The target is a bacterial protein of the GrpB family. Its binding site is mostly helical, bordered by strands and loops, and mixes hydrophobic patches with charged side chains.

Target sequence: MPGPSRPVVLVPYNFTWPGSFAGLRDEIAGACGDLLAGIEHVGSTAVPGLAAKPVIDLMPILRRFEDGPACAEALGPLGYDYLGEYGIPGRQFFTKNEARTGTRIANVHMYERGHDEAIAHLAFRDYLRAHDDWRDRYESLKRELAARFPGDVEAYAEAKTEFVKEVVALGLAEAGSGHLYRRAR

Starting minibinder, 93 residues long: MRSRFTFFQALLKIFRPYLTDSEYEKQKKKIEDFFEDDNSDDEEAKKFFKKLVKELRKAQKKNGGGGPPSEVRILINLFLDLDSSFSPFFEDF

Predicted structure:
């Protein structure tokens, strides 16, 4: 079932995105302290040269899944909304919106080390960072799908799913045994 | 012709360090032969993938040992669920 209509947004890669990630990373690390083993930049904004929605995806690595509520208490005063697992078992999910506009500026996906979704995020990011041809194909696909489904984020997301799974498969194969889930910050 | 071929290539590549050159070439040829016949039937591809995983795990155990990494489990799940309905997970990519 489609959700509420939302516009699909793509902008050219913005060279300030690594700095935006770093600021948000330092904020989250400061608040959550030793509850986190590290924080990764994931999603399309983590891939230089890739057009993306201008929302930073961060993936902190929880030492223990049950510490999510403690992170929520620490992050709440900093403007993070806690959404629990929000449809993905084993995730602690947060969002941050700009206070005056409500514009989404960050999504935070916390996982324990070794969680399948965390491994998939790293495989995807690392593969596209290493393979300009696959990065450019993904951008072309996203532009085509945004034109085809301009007000339907769910149809847009569904239509790119097979390509995303293919990139994750390639990234898993290129990374070799186990490296992805063992990464620290 | 489909993304399925990529999954088979990824599987073989993950197992490459655990295979002799002869074992690798044998499995590579099986994959090429399967896709040469234009076997687009999802059920046949899933059966072949599962059989290939079993053969590769057997060769890995024979040749040195430890279990393959959790990447294999993730790859299997991605392949077997390739035509599944929308997942919130993929909205974030």
């Amino acid at each position: 079932m489609p959700g509420p209509s939302r516009p699909v947004v793509l902008v050219p890669y913005n060279f300030t995105w690594p700095g935006s990630f770093a600021g948000l990373r330092d904020e989250i690390a400061g608040a959550c302290g030793d509850l986190l083993a590290g924080i990764e930049h994931v999603g399309s904004t983590a891939v230089p040269g890739l057009a993306a929605k201008p929302v930073i995806d961060l993936m902190p690595i929880l030492r223990r899944f049950e510490d999510g509520p403690a992170c929520a208490e620490a992050l709440g005063p900093l403007g993070y909304d806690y959404l629990g697992e929000y449809g993905i078992p084993g995730r602690q999910f947060f969002t941050k919106n700009e206070a005056r506009t409500g514009t989404r500026i960050a999504n935070v996906h916390m996982y324990e080390r070794g969680h399948d979704e965390a491994i998939a995020h790293l495989a995807f990011r690392d593969y596209l960072r290493a393979h300009d041809d696959w990065r450019d194909r993904y951008e072309s696909l996203k532009r085509e799908l945004a034109a085809r489904f301009p007000g339907d984020v769910e149809a847009y997301a569904e239509a790119k799913t097979e390509f995303v799974k293919e990139v994750v498969a390639l990234g898993l194969a290129e990374a070799g045994s186990g490296h992805l889930y063992r990464r620290a910050r | 012709m489909r993304s399925r071929f990529t999954f088979f290539q990824a599987l073989l590549k993950i197992f490459r360090p655990y295979l002799t050159d002869s074992e690798y070439e044998k499995q590579k040829k099986k994959i090429e032969d399967f896709f040469e016949d234009d076997n687009s039937d999802d059920e046949e591809a899933k059966k072949f993938f599962k059989k290939l995983v079993k053969e590769l795990r057997k060769a890995q155990k024979k040749n040195g040992g430890g279990g393959p990494p959790s990447e294999v489990r993730i790859l299997i799940n991605l392949f077997l669920d390739l035509d599944s309905s929308f997942s919130p997970f993929f909205e974030d990519f």

Every structure and binding change here is a computational prediction, not a measurement. Each round mutates the incumbent, the best design so far.

Round 1 changes A to D at binder position 10, L to N at 82 and D to P at 92. Basically, these mutations push predicted binding sharply downward. Previously, A10 touched target A169, L82 lay against target E162 and K165, and D92 paired with target R91. The mutant cannot be placed reliably, so blaming lost hydrophobic contact or a helix-breaking proline is guesswork.

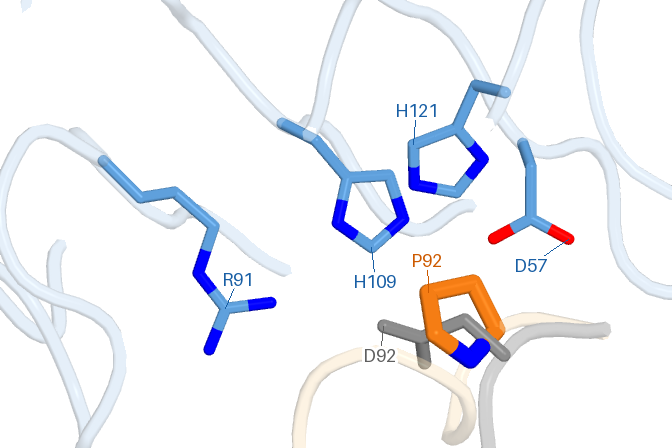
D to P at 92 near target D57, R91 and H109, with the old side chain gray, the new one orange and target residues blue. The close-ups each come from a single predicted structure, whose polar contacts are dashed; only those that persist from model to model count as bonds in the text.

Round 2 tries Y to F at 18, E to D at 71 and F to M at 86. Modelled target engagement is reduced. Position 18 was peripheral, and D71 exchanges contact with target L172 for a salt bridge to target R182. M86 leaves target A157 and E158, so lost packing may outweigh the new charge pair.

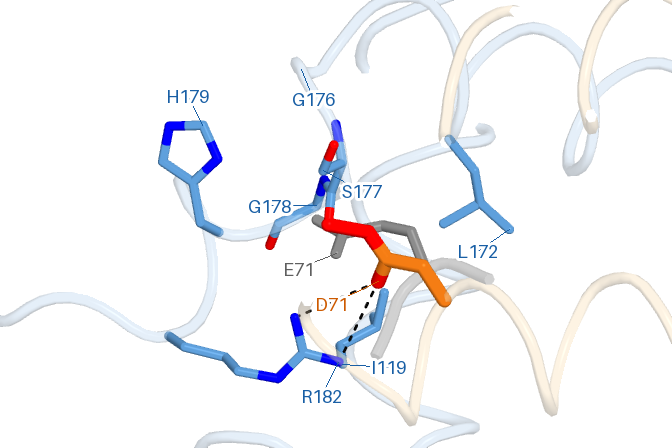
E to D at 71, with target L172, G178 and R182.

Round 3 changes E to Q at 71 and D to Y at 92. Predicted binding improves, giving a new incumbent. Q71 still rests on target L172. D92 had its salt bridge but sat near the target's negative D57, whereas Y92 lies against target F93, N107 and H109. Replacing repulsion with aromatic packing plausibly helps, though Q71 may contribute.

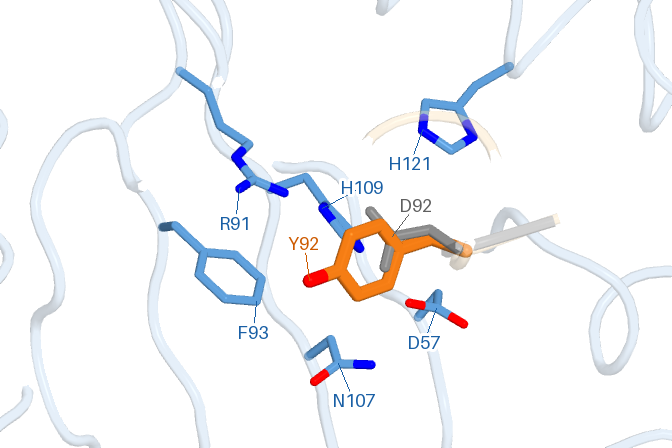
D to Y at 92, with target D57, F93, N107 and H109.

Round 4 brings R to M at 73 and F to S at 93. This binder is expected to hold the target more loosely. M73 gives up a salt bridge to target D116. Serine abandons the pocket of target A120, H121, F124 and V164 that the ring occupied, and the binder shifts. Either loss could matter.

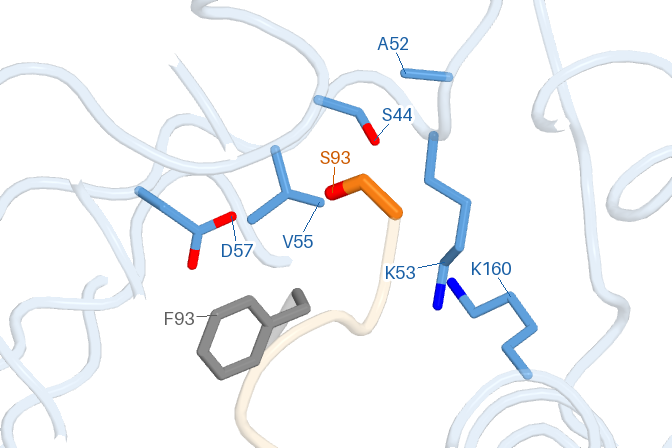
F to S at 93 near target S44, K53 and K160, with the old binder overlaid on the new pose.

Round 5 changes L to R at 75, N to D at 77 and E to D at 91. The outcome is a large loss of predicted binding. L75 sat on target A169, while the other two only grazed the target. No dependable structure emerges, but arginine may be too large and charged for that nonpolar spot.

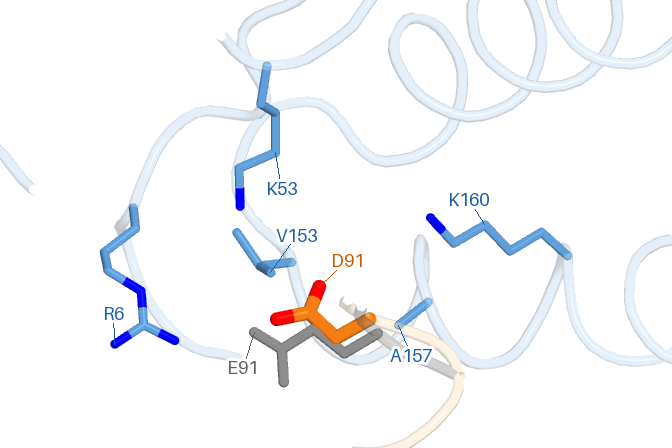
E to D at 91, with target R6, A157 and K160.

Round 6 tries T to F at 6 and K to W at 13. Together they push computed binding downward. F6 adds target W134 and W13 adds target L170, yet binder S3 loses its hydrogen bond to target E162. The bulky rings may unsettle the first helix.

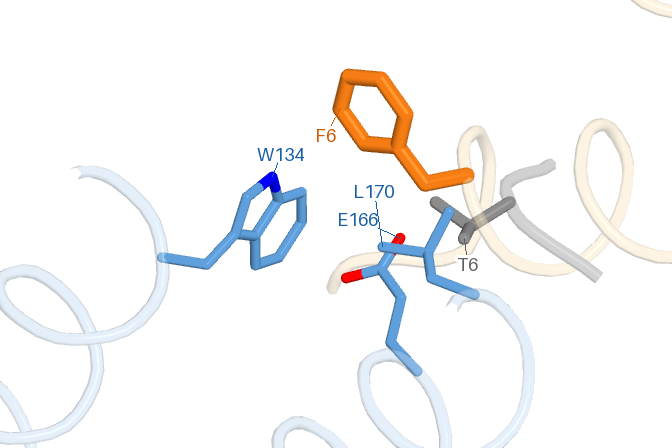
T to F at 6, with target W134, E166 and L170.

Round 7 changes F to L at 7 and E to K at 91. The predicted effect is weaker engagement. F7 spanned target K165, E166 and A169, but leucine reaches only A169. Position 91 stays marginal, which points toward the missing ring without excluding the charge reversal.

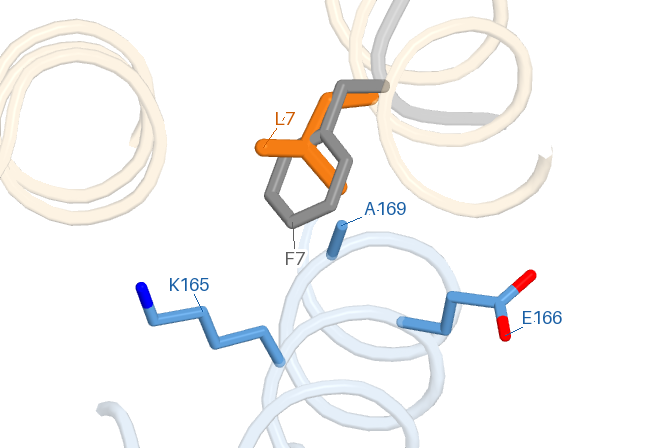
F to L at 7, with target K165, E166 and A169.

Round 8 changes S to T at 3, T to I at 6 and D to K at 42. Modelled binding improves, and the incumbent takes on all three. T3 keeps the hydrogen bond to target E162 and also bonds to target E166. I6 gives up threonine's bond to E166 but still packs there and on target L170. K42 makes no lasting contact. The gain may come from dividing polar and hydrophobic jobs between positions 3 and 6.

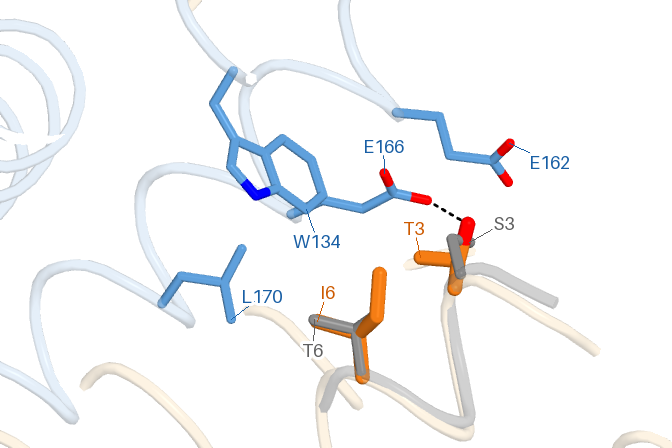
S to T at 3 and T to I at 6, with target E162, E166 and L170.

Round 9 tries S to T at 70, L to E at 82 and F to L at 90. The predicted grip is looser. Position 70 moves from target Y181 to I119, position 82 lets go of target K165, and L90 no longer reaches target V164. Thinner hydrophobic packing is a likely cause.

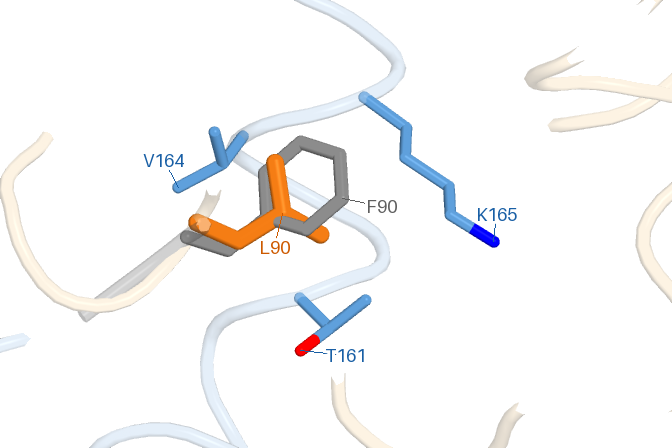
F to L at 90, with target T161, V164 and K165.

Round 10 changes I to Y at 14, L to M at 75 and Y to L at 92. The result is a steep loss of computed binding. Y14 slips off target L172, M75 moves from target A169 to L172 and A173, and L92 loses target F93 and N107. Separate patches are disturbed at once, which may explain the size of the drop.

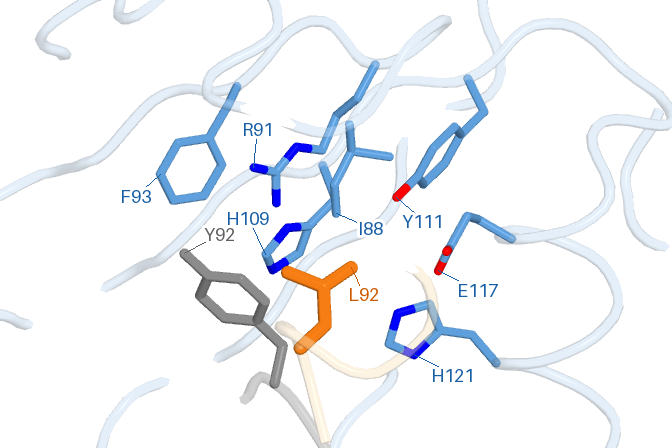
Y to L at 92, with target F93, H109 and H121.

Round 11 brings I to K at 74, F to L at 86 and Y to D at 92. Basically, predicted binding plunges. K74 loses target I119, L86 leaves target A157 and E158, and D92 loses target F93 and N107. New salt bridges to target E117 and R91 apparently cannot replace that packing.

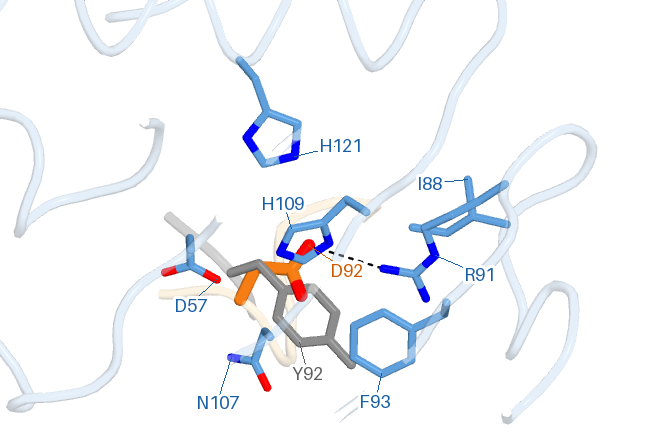
Y to D at 92, with target D57, R91, F93 and H109.

Round 12 changes R to Y at 4 and R to D at 57. Modelled engagement is comparable, and the incumbent stays. Neither position holds the target before or after, which probably explains the tolerance.

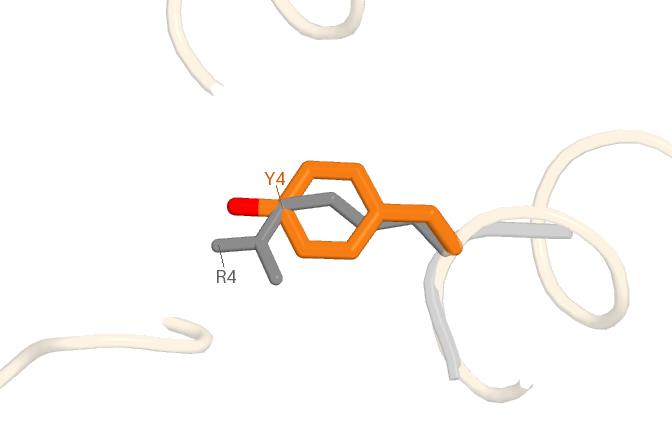
R to Y at 4, with no target residue near enough to draw.

Round 13 pairs R to Y at 4 with S to T at 70. Predicted binding remains about level, so neither is kept. Y4 stays clear of the target. T70 adds a hydrogen bond to target Y181, which serine already touched, while binder T3 loses its bond to target E162.

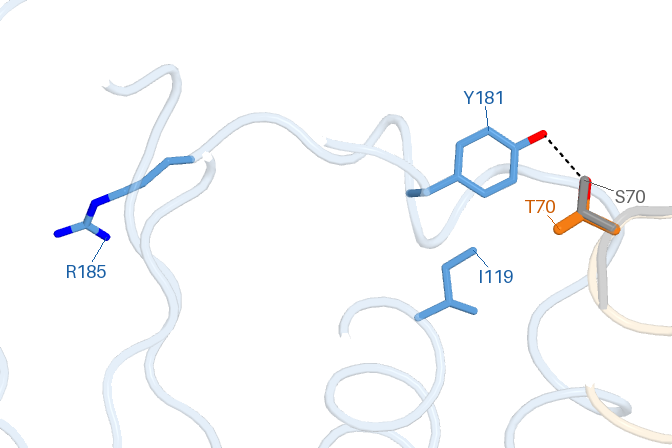
S to T at 70, with target I119, Y181 and R185.

Round 14 changes L to P at 78, D to E at 81 and F to Y at 93. This design is expected to bind far more loosely. P78 leaves target V168, and position 81 loses its backbone hydrogen bond to target K165. Y93 bonds to target E117 but loses target A120. Proline may distort its helix, though the mutations cannot be judged separately.

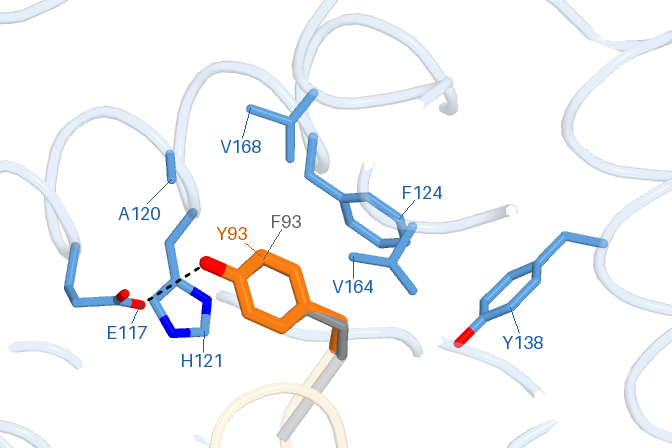
F to Y at 93, with target E117, A120, H121 and F124.

Round 15 tries P to I at 88 and F to L at 90. The outcome is a loss of predicted binding. Isoleucine settles on target G87 and I88, which proline only brushed, and L90 keeps the ring's partners. The cost may be indirect, since binder F86 comes off target A157 and E158, and binder D81 loses its bond to target K165.

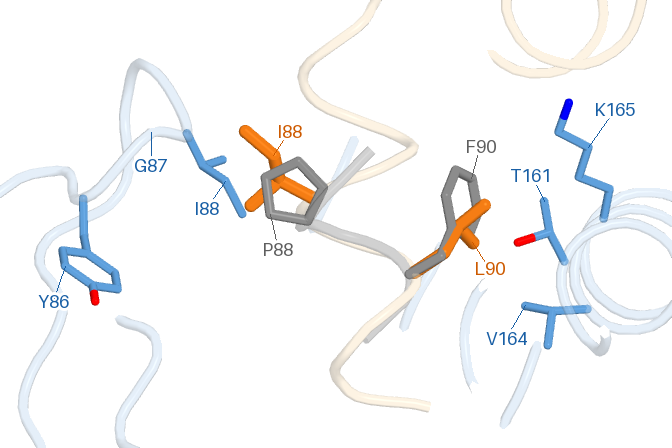
P to I at 88 and F to L at 90, with target G87, I88, T161 and V164.

Round 16 combines L to E at 82 with P to I at 88. The pair pushes computed binding downward. Binder I88 now meets target E117, but target K165 loses both its packing with position 82 and its bond to binder D81. Leucine against the lysine's hydrocarbon stem may serve better than an opposite charge.

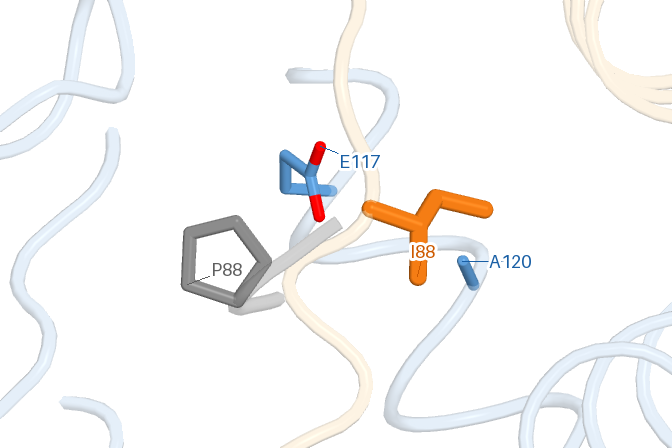
P to I at 88 near target E117 and A120, with the old binder overlaid on the new pose.

The best design overall comes from round 8 and is predicted to bind far better than the start. It carries S to T at 3, T to I at 6, D to K at 42, E to Q at 71 and D to Y at 92.

Final sequence: MRTRFIFFQALLKIFRPYLTDSEYEKQKKKIEDFFEDDNSDKEEAKKFFKKLVKELRKAQKKNGGGGPPSQVRILINLFLDLDSSFSPFFEYF

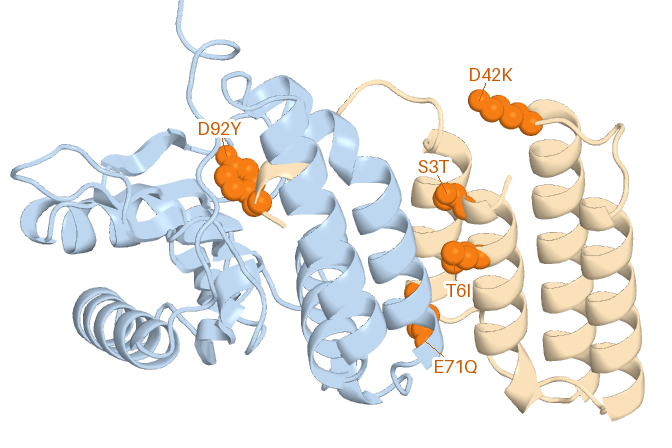
The final complex, with the target pale blue, the binder pale orange and the mutated side chains as orange spheres.

So what does this target want? Because mutations came in groups, individual preferences are inferences. The predictions favor an aromatic C-terminal stretch on the binder: F86 on target A157 and E158, F89 by target A120 and H121, F90 over target V164, Y92 against the strands, and F93 in the pocket beside target F124.

Along the target helix running through E162 to A173, they favor a small hydrogen-bonding residue at binder position 3, followed by hydrophobic I6, F7, A10 and I14. Binder I74, L75, L78 and L82 extend that nonpolar surface, with neutral Q71 on target L172 and R73 paired with target D116. Binder positions 4, 57 and 70 appear tolerant.

The predictions argue against shrinking the interface rings, crowding positions 6 and 13 with large aromatics, adding prolines to contact helices, and trading hydrophobic packing for charge, even where a salt bridge forms.